The target is a YciI family protein from Bacillaceae, or possibly a single domain of it. The binder is a nanobody (VHH) of 120 residues.

Target sequence: MAYFAAILEMKQKELNDLYRPQHLEFLKQLEKEGKVYKKGPFLDGSGGLVIYIADNYDEAKLLAEQDPYIIYGVRSLDLRQWGIV

Starting nanobody: QVQLQESGGGLVQAGGSLRLSCAASGRTLNIYAMAWFRQTPGKEREFVAAIDWRDGSTLYADSVKGRLTISRGNAKNTVSLQMNVLKPDDTAVYYCAAKLDPDDWEYKYWGQGTQVTVSS

Folding the sequences together gives this model.
Amino acid sequence: MAYFAAILEMKQKELNDLYRPQHLEFLKQLEKEGKVYKKGPFLDGSGGLVIYIADNYDEAKLLAEQDPYIIYGVRSLDLRQWGIV
Amino acid sequence: QVQLQESGGGLVQAGGSLRLSCAASGRTLNIYAMAWFRQTPGKEREFVAAIDWRDGSTLYADSVKGRLTISRGNAKNTVSLQMNVLKPDDTAVYYCAAKLDPDDWEYKYWGQGTQVTVSS
């Protein structure tokens, strides 16, 4: 079990409102499954952060790439393993 | 449902100061964060400063660090922007923005803007 930081920066702003309900439902479902540690927006309005819980990077990538924001190109994905202390 | 009203804009000479204020009103108001943005004609709206309502921490654009200060106002649900050592490049319409829902990752609530004009 490890922690993976997914930075989601805006890519296609005009699509954000369209896919926001699906994105929120995606995160809600993963939170119920214990696969999201923390999440929240950046205060400058540029994007947000999701911390996934997974066994390895490939599993985390599969989870993160299922996000509607990533699937439909609304936001970019920068995914890194996080050495939480 | 939520309304934001800016005040305090105006004309000021370079090197001068202004204090902007923004009051949020509406039913069931639970502010998560408030921010200031600015826009000049022909350019995209630019982030200036934000304050996290939970812990009071602040964030500034590099272009305004050390000159502009965001703070919570004395009145409930009010944010201020103290603007010092103003430059002609600070001339813009200044917009107040708010986040009320931590699940909404964008600023959804905006004021109508207040003009700040800095003359040489």
């Amino acid at each position: 079990m490890a922690y993976f930081a997914a930075i989601l920066e805006m890519k296609q702003k005009e699509l954000n409102d369209l896919y926001r309900p699906q994105h929120l439902e995606f995160l809600k479902q993963l939170e119920k499954e214990g696969k999201v540690y923390k999440k929240g927006p950046f205060l400058d309005g540029s994007g947000g952060l999701v911390i996934y819980i997974a066994d390895n990077y490939d599993e985390a990538k599969l989870l993160a790439e299922q996000d509607p924001y990533i699937i439909y190109g609304v936001r970019s994905l920068d995914l890194r393993q996080w050495g939480i202390v | 449902q939520v309304q934001l009203q800016e005040s305090g804009g105006g004309l000021v000479q370079a090197g001068g100061s202004l204090r902007l204020s923004c009051a949020a009103s509406g039913r069931t108001l639970n502010i998560y964060a408030m921010a200031w943005f600015r826009q000049t004609p022909g350019k995209e709206r630019e982030f200036v400063a934000a304050i996290d309502w939970r812990d009071g921490s602040t964030l500034y654009a590099d272009s305004v660090k050390g000159r502009l200060t965001i703070s919570r106002g004395n009145a409930k649900n009010t944010v201020s922007l103290q603007m010092n050592v103003l430059k002609p490049d600070d001339t813009a319409v200044y917009y107040c923005a708010a986040k009320l829902d931590p699940d909404d990752w964008e600023y959804k609530y905006w004021g109508q803007g207040t003009q700040v004009t800095v003359s040489s």

The site spans a helical stretch of the target (including N16, D17, R20, H23, L24, L27 and E31), strand residues (including K39 to P41, G47 to V50, and R75), and a loop from F42 to G45. Numbering is sequential along each chain and follows no antibody scheme.

Every structure and every verdict on binding here comes from computation, not from measurement. Each design is made from the best one so far, the incumbent, and compared with it.

## Design 1: position 32

On this prediction, Y to L at position 32 would make binding weaker. In the starting nanobody, Y32 of CDR1 rests against the target's P41. The variant cannot be placed reliably, so its contacts are unknown. Aromatic rings stack well on proline, and leucine may be a poor substitute for that flat surface.

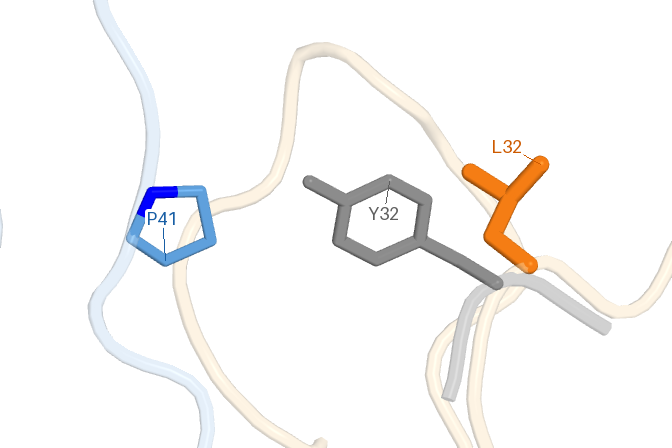
Y to L at position 32 beside the target's P41, with the old side chain gray, the new one orange and target residues blue. Throughout, dashed lines are the polar contacts of just the one model drawn; the text follows the consensus of the predictions, so the two can differ.

## Design 2: position 52

D to E at position 52, placed in the incumbent, shifts predicted binding unfavorably. D52 of CDR2 lies against the target's L43, and the variant has no dependable bound structure. The charge is unchanged, so the extra length may be the difficulty.

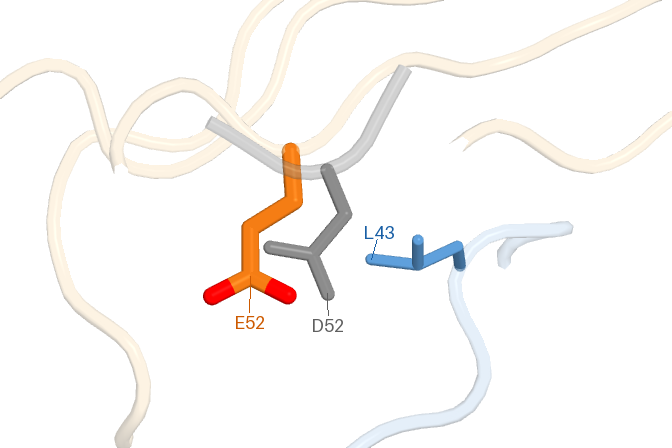
D to E at position 52, with the target's L43.

## Design 3: position 106

With E to Y at position 106, predicted recognition of the target is much poorer. E106 of CDR3 forms a hydrogen bond to the target's N16 and a salt bridge with its R20, although it also sits near the like-charged D17. The model finds no settled arrangement for the variant. Losing the carboxylate probably costs more than relieving the repulsion gains.

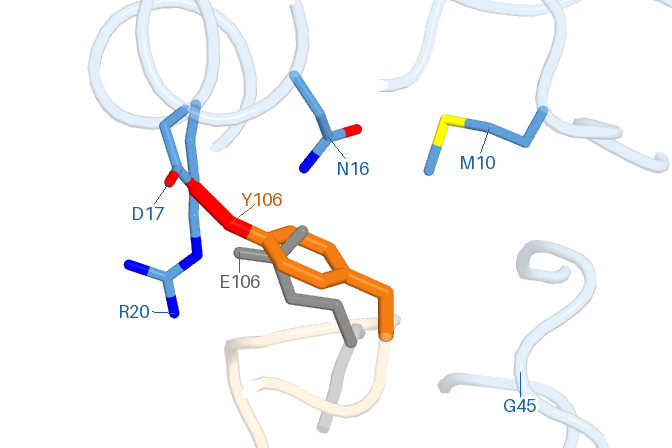
E to Y at position 106, with the target's N16, D17 and R20.

## Design 4: position 103

Changing D to T at position 103 is predicted to weaken binding. D103 of CDR3 touches the target's L24 and pairs with its K39. The variant's placement is uncertain, but a neutral threonine cannot keep that salt bridge, which may account for the loss.

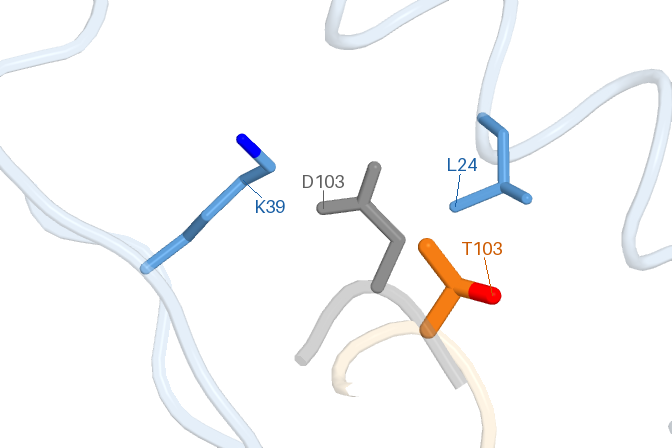
D to T at position 103, with the target's L24 and K39.

## Design 5: position 107

Y to F at position 107 moves computed binding sharply in the unfavorable direction. Y107 of CDR3 lies against the target's L43 and G45 and hydrogen-bonds to the L43 backbone. No trustworthy complex emerges for the variant. Because phenylalanine lacks only the hydroxyl, that hydrogen bond is likely an important anchor.

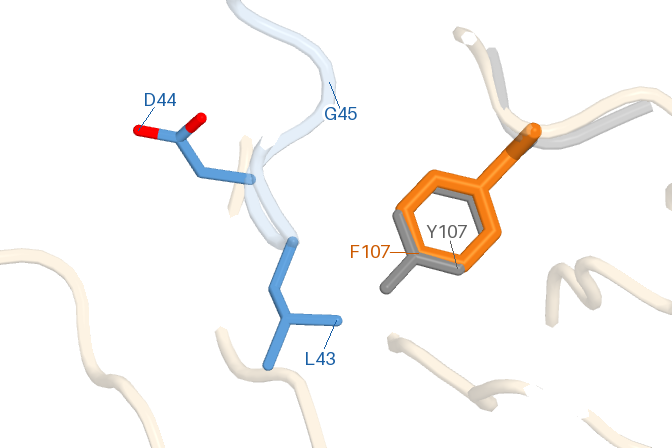
Y to F at position 107, with the target's L43, D44 and G45.

## Design 6: positions 104 and 105

With D to N at position 104 and W to Q at position 105, modelled recognition is far poorer. In CDR3, D104 pairs with the target's R20, while W105 fills a pocket lined by the target's L8, H23, G40, P41, G48, V50 and R75. The variant has no reliable placement. A charge and a large hydrophobic group disappear together, so neither can be singled out.

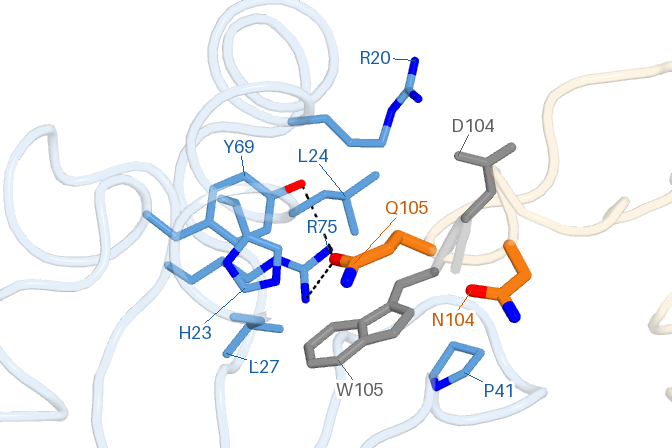
D to N at position 104 and W to Q at position 105, with target residues including R20, H23, P41 and R75.

## Design 7: positions 104 and 107

On this prediction, D to S at position 104 with Y to F at position 107 would make binding much weaker. The mutations remove the groups suited to pairing with the target's R20 and bonding to its L43 backbone, and the resulting complex is uncertain. F107 alone is already very costly, so this says little about S104.

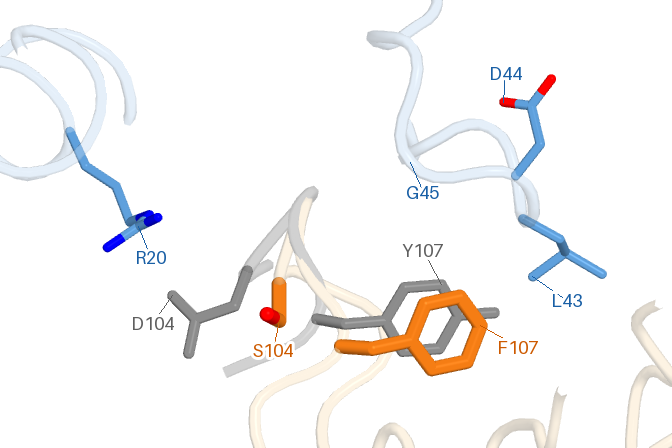
D to S at position 104 and Y to F at position 107, with the target's R20, L43, D44 and G45.

## Design 8: positions 99 and 105

K to V at position 99 and W to M at position 105, placed in the incumbent, shift predicted binding very favorably. In CDR3, K99 only grazes the target's P41 and F42, whereas V99 sits against P41. M105 keeps tryptophan's contacts with the target's H23, G40 and G48, gives up L8, P41 and V50, and reaches L27, K39 and L49. It also makes a backbone hydrogen bond to R75.

The surroundings adjust. The binder's A33 now meets the target's L43, E106 lies along R20, and K108 no longer presents its charge close to R20. In exchange, the binder's D104 loses its salt bridge, and D103 leaves the target's L24 and approaches the like-charged E31.

Flexible methionine may fit the pocket more easily, and valine may suit a nonpolar surface better than lysine, but their contributions cannot be separated. This design becomes the incumbent.

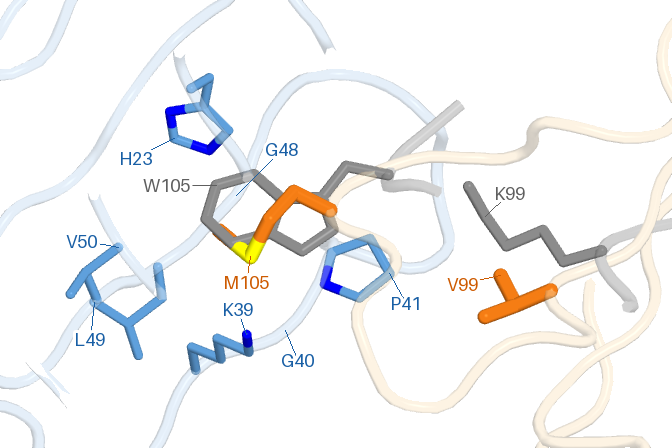
K to V at position 99 and W to M at position 105, with target residues including H23, K39, P41 and L49.

## Design 9: positions 104 and 105

In the variant with D to S at position 104 and M to H at position 105, predicted recognition is much poorer. The binder's D104 now only brushes the target's G40 and P41, and S104 makes no consistent contact. H105 retains only G40 from methionine's pocket, and the binder's A33 loses the target's L43. The emptied pocket is a plausible cause, though serine may contribute.

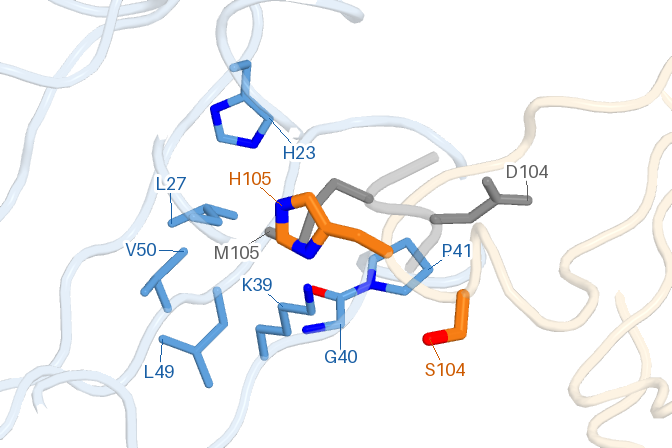
D to S at position 104 and M to H at position 105, with target residues including H23, L27, G40 and L49.

## Design 10: positions 50 and 104

A to L at position 50 with D to N at position 104 is expected to weaken binding greatly. A50 of CDR2 already touches the target's L43, so leucine may crowd it. The binder's D104 contacts the target only lightly but could help shape CDR3. With no dependable structure, both explanations remain open.

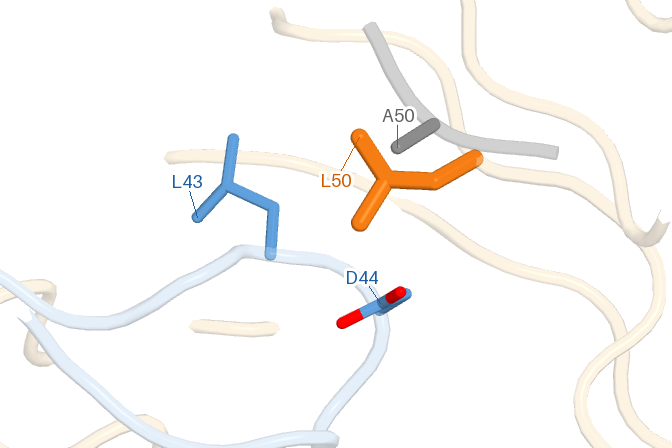
A to L at position 50, with the target's L43 and D44.

## Design 11: position 102

P to A at position 102 leaves predicted binding about where it is. Either side chain at this CDR3 position only skims the target's K39, and the loop apparently does not need proline's rigidity. The incumbent keeps P102.

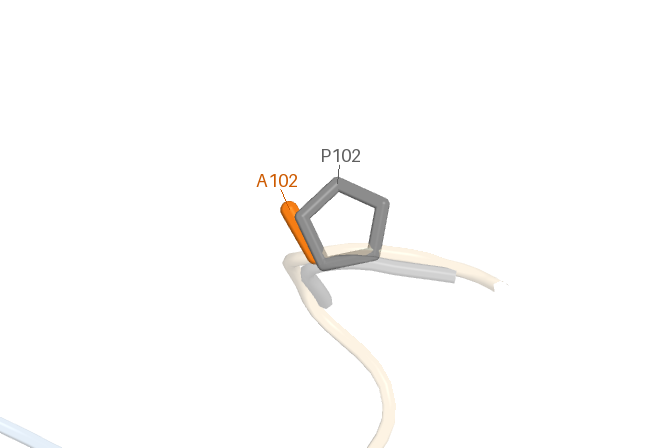
P to A at position 102, with no target residue near enough to be drawn.

## Design 12: position 99

With V to M at position 99, computed recognition is poorer. M99 keeps the target's P41 and adds L43, and the binder's D103 moves away from the target's E31. However, the binder's M105 loses the target's H23 and L49. The longer side chain may unseat its neighbor, showing how a local gain can carry a cost elsewhere.

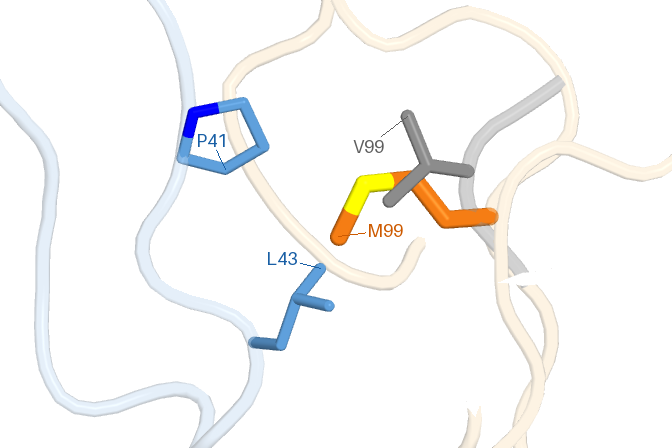
V to M at position 99, with the target's P41 and L43.

## Design 13: positions 105 and 108

On this prediction, M to W at position 105 with K to R at position 108 would make binding weaker. W105 fills the pocket broadly and hydrogen-bonds to the target's H23, but loses K39 and the backbone bond to R75. In CDR3, R108 lies against the target's R20 as lysine does, while bringing like charges close. The binder's A33 also loses the target's L43. Either mutation could be responsible.

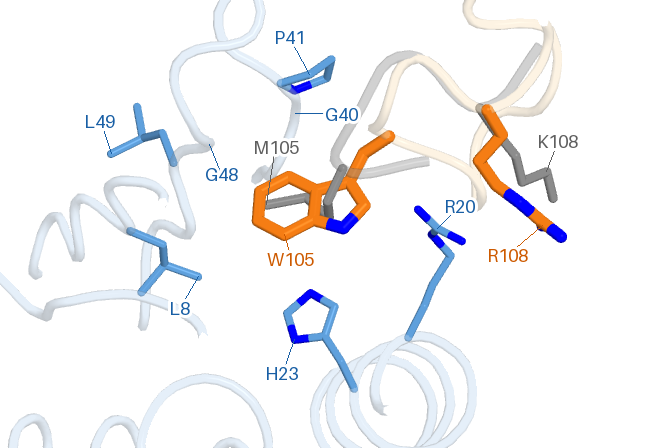
M to W at position 105 and K to R at position 108, with target residues including L8, R20, H23 and P41.

## Design 14: positions 52 and 106

D to L at position 52 and E to Y at position 106 shift modelled binding very unfavorably. L52 touches the target's L43 just as aspartate does. Y106 still lies against the target's R20, but loses the hydrogen bond to N16 and the salt bridges that E106 now makes with R20 and R75.

The binder's D103 gains packing against the target's K39, while its M105 loses H23 and L27 and its A33 loses L43. Together with design 3, this suggests that position 106 needs its acid.

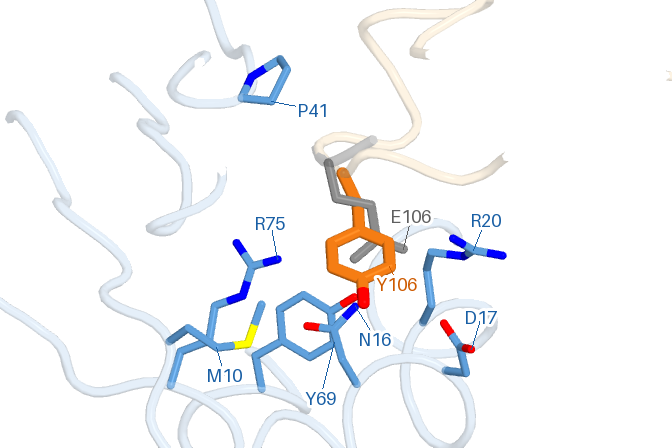
E to Y at position 106, with target residues including N16, D17, R20 and R75.

## Design 15: positions 102 and 107

With P to R at position 102 and Y to R at position 107, predicted recognition is far poorer, and the binding arrangement is unresolved. R102 could put positive charge near the target's K39, while R107 removes the tyrosine that grips its L43 and G45. Design 5 makes the tyrosine a natural suspect, without isolating it here.

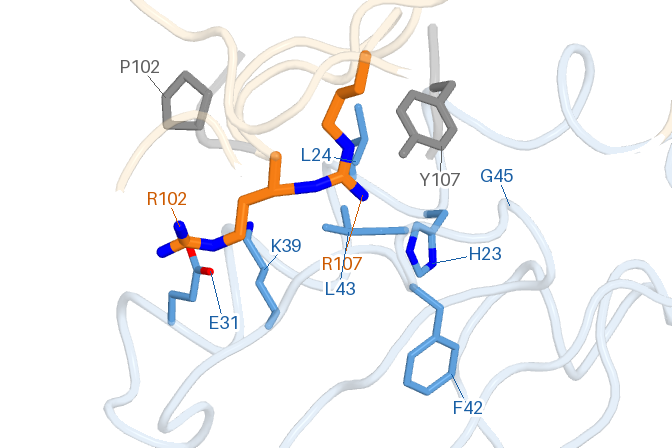
P to R at position 102 and Y to R at position 107, laid onto the earlier design's pose, with target residues including K39, L43 and G45.

## Design 16: positions 33 and 59

A to V at position 33 with L to Y at position 59 is predicted to weaken binding. V33 of CDR1 keeps alanine's contact with the target's L43. In CDR2, L59 touches the target's L43 and D44, but Y59 touches only D44. The binder's framework F47 gains L43 as its D52 loses it. The larger side chains may disturb a close fit around this loop.

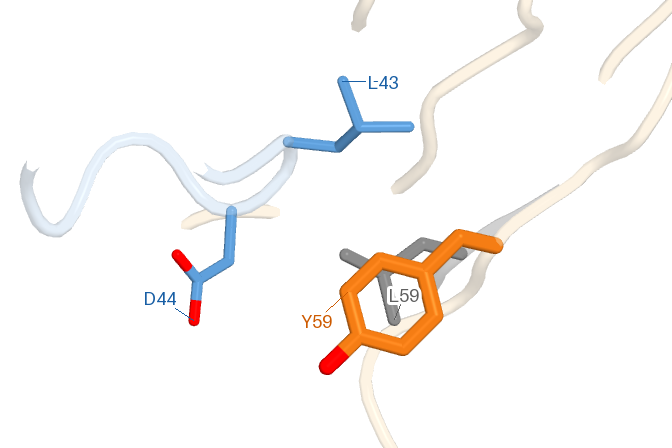
L to Y at position 59, with the target's L43 and D44.

## Design 17: position 106

E to D at position 106, placed in the incumbent, shifts predicted binding favorably. D106 keeps the hydrogen bond to the target's N16 and the salt bridges with R20 and R75. It remains near the target's D17 and no longer packs along R20. These contacts do not explain the gain, though a shorter side chain may lose less freedom on binding. This design becomes the incumbent.

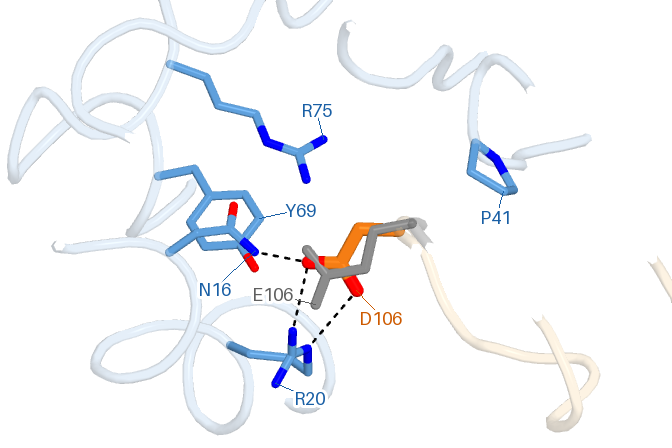
E to D at position 106, with target residues including N16, R20 and R75.

## Design 18: positions 99 and 108

With V to L at position 99 and K to R at position 108, predicted recognition is better. In the incumbent, V99 has only slight contact with the target's P41, and L99 rests firmly against it. R108 lies along the target's R20 as lysine does, without the charge clash of design 13. The binder's D52 loses the target's L43. Leucine may restore packing without methionine's disturbance, but neither mutation is tested alone. Both are kept.

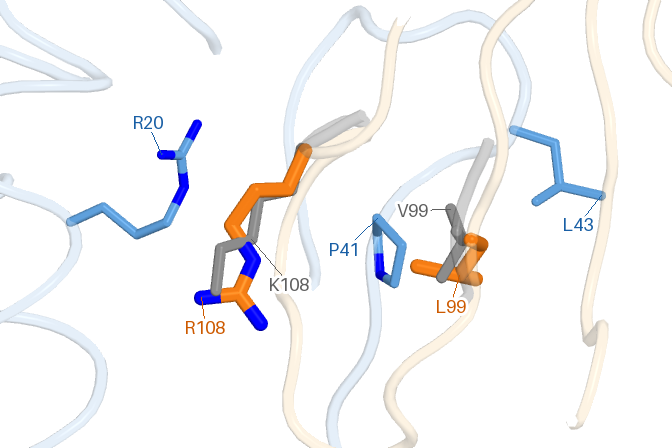
V to L at position 99 and K to R at position 108, with the target's R20, P41 and L43.

## The resulting design

Design 18 is the best overall. It carries L99, M105, D106 and R108, is predicted to bind far better than the starting nanobody, and has a confidently modelled interface.

Final sequence: QVQLQESGGGLVQAGGSLRLSCAASGRTLNIYAMAWFRQTPGKEREFVAAIDWRDGSTLYADSVKGRLTISRGNAKNTVSLQMNVLKPDDTAVYYCAALLDPDDMDYRYWGQGTQVTVSS

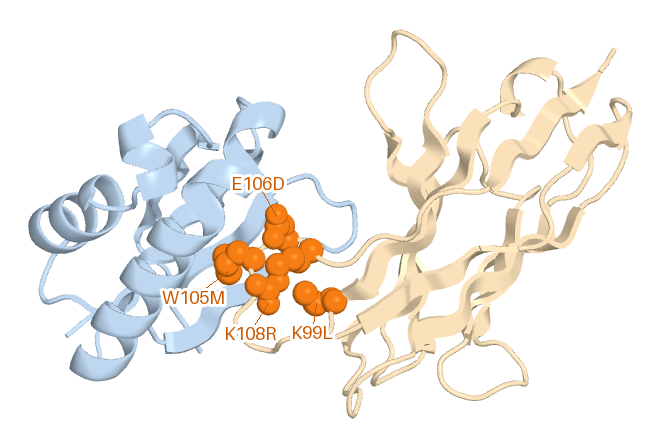
The final complex, with the target pale blue, the binder pale orange and the side chains that differ from the start as orange spheres.

The predictions favor an interface carried mainly by CDR3. Binder position 106 needs an acid, preferably aspartate, facing the target's N16 and R20, and position 103 favors aspartate opposite K39. Position 107 needs tyrosine to bond to the target's L43 backbone. The best designs place methionine at binder position 105, among the target's H23, L27, K39, G40 and G48, and a branched hydrophobic residue at 99, beside P41. Position 108 accommodates lysine or arginine, and 102 tolerates alanine.

Outside CDR3, the predictions favor keeping the binder's Y32 and D52, along with A33, A50 and L59 around the target's L43. They disfavor removing the acids at binder positions 103 and 106, losing the hydroxyl at 107, or placing methionine at 99. Polar residues at 105, replacements for D104 and added bulk at 33, 50 or 59 also look risky, although that evidence comes only from paired mutations.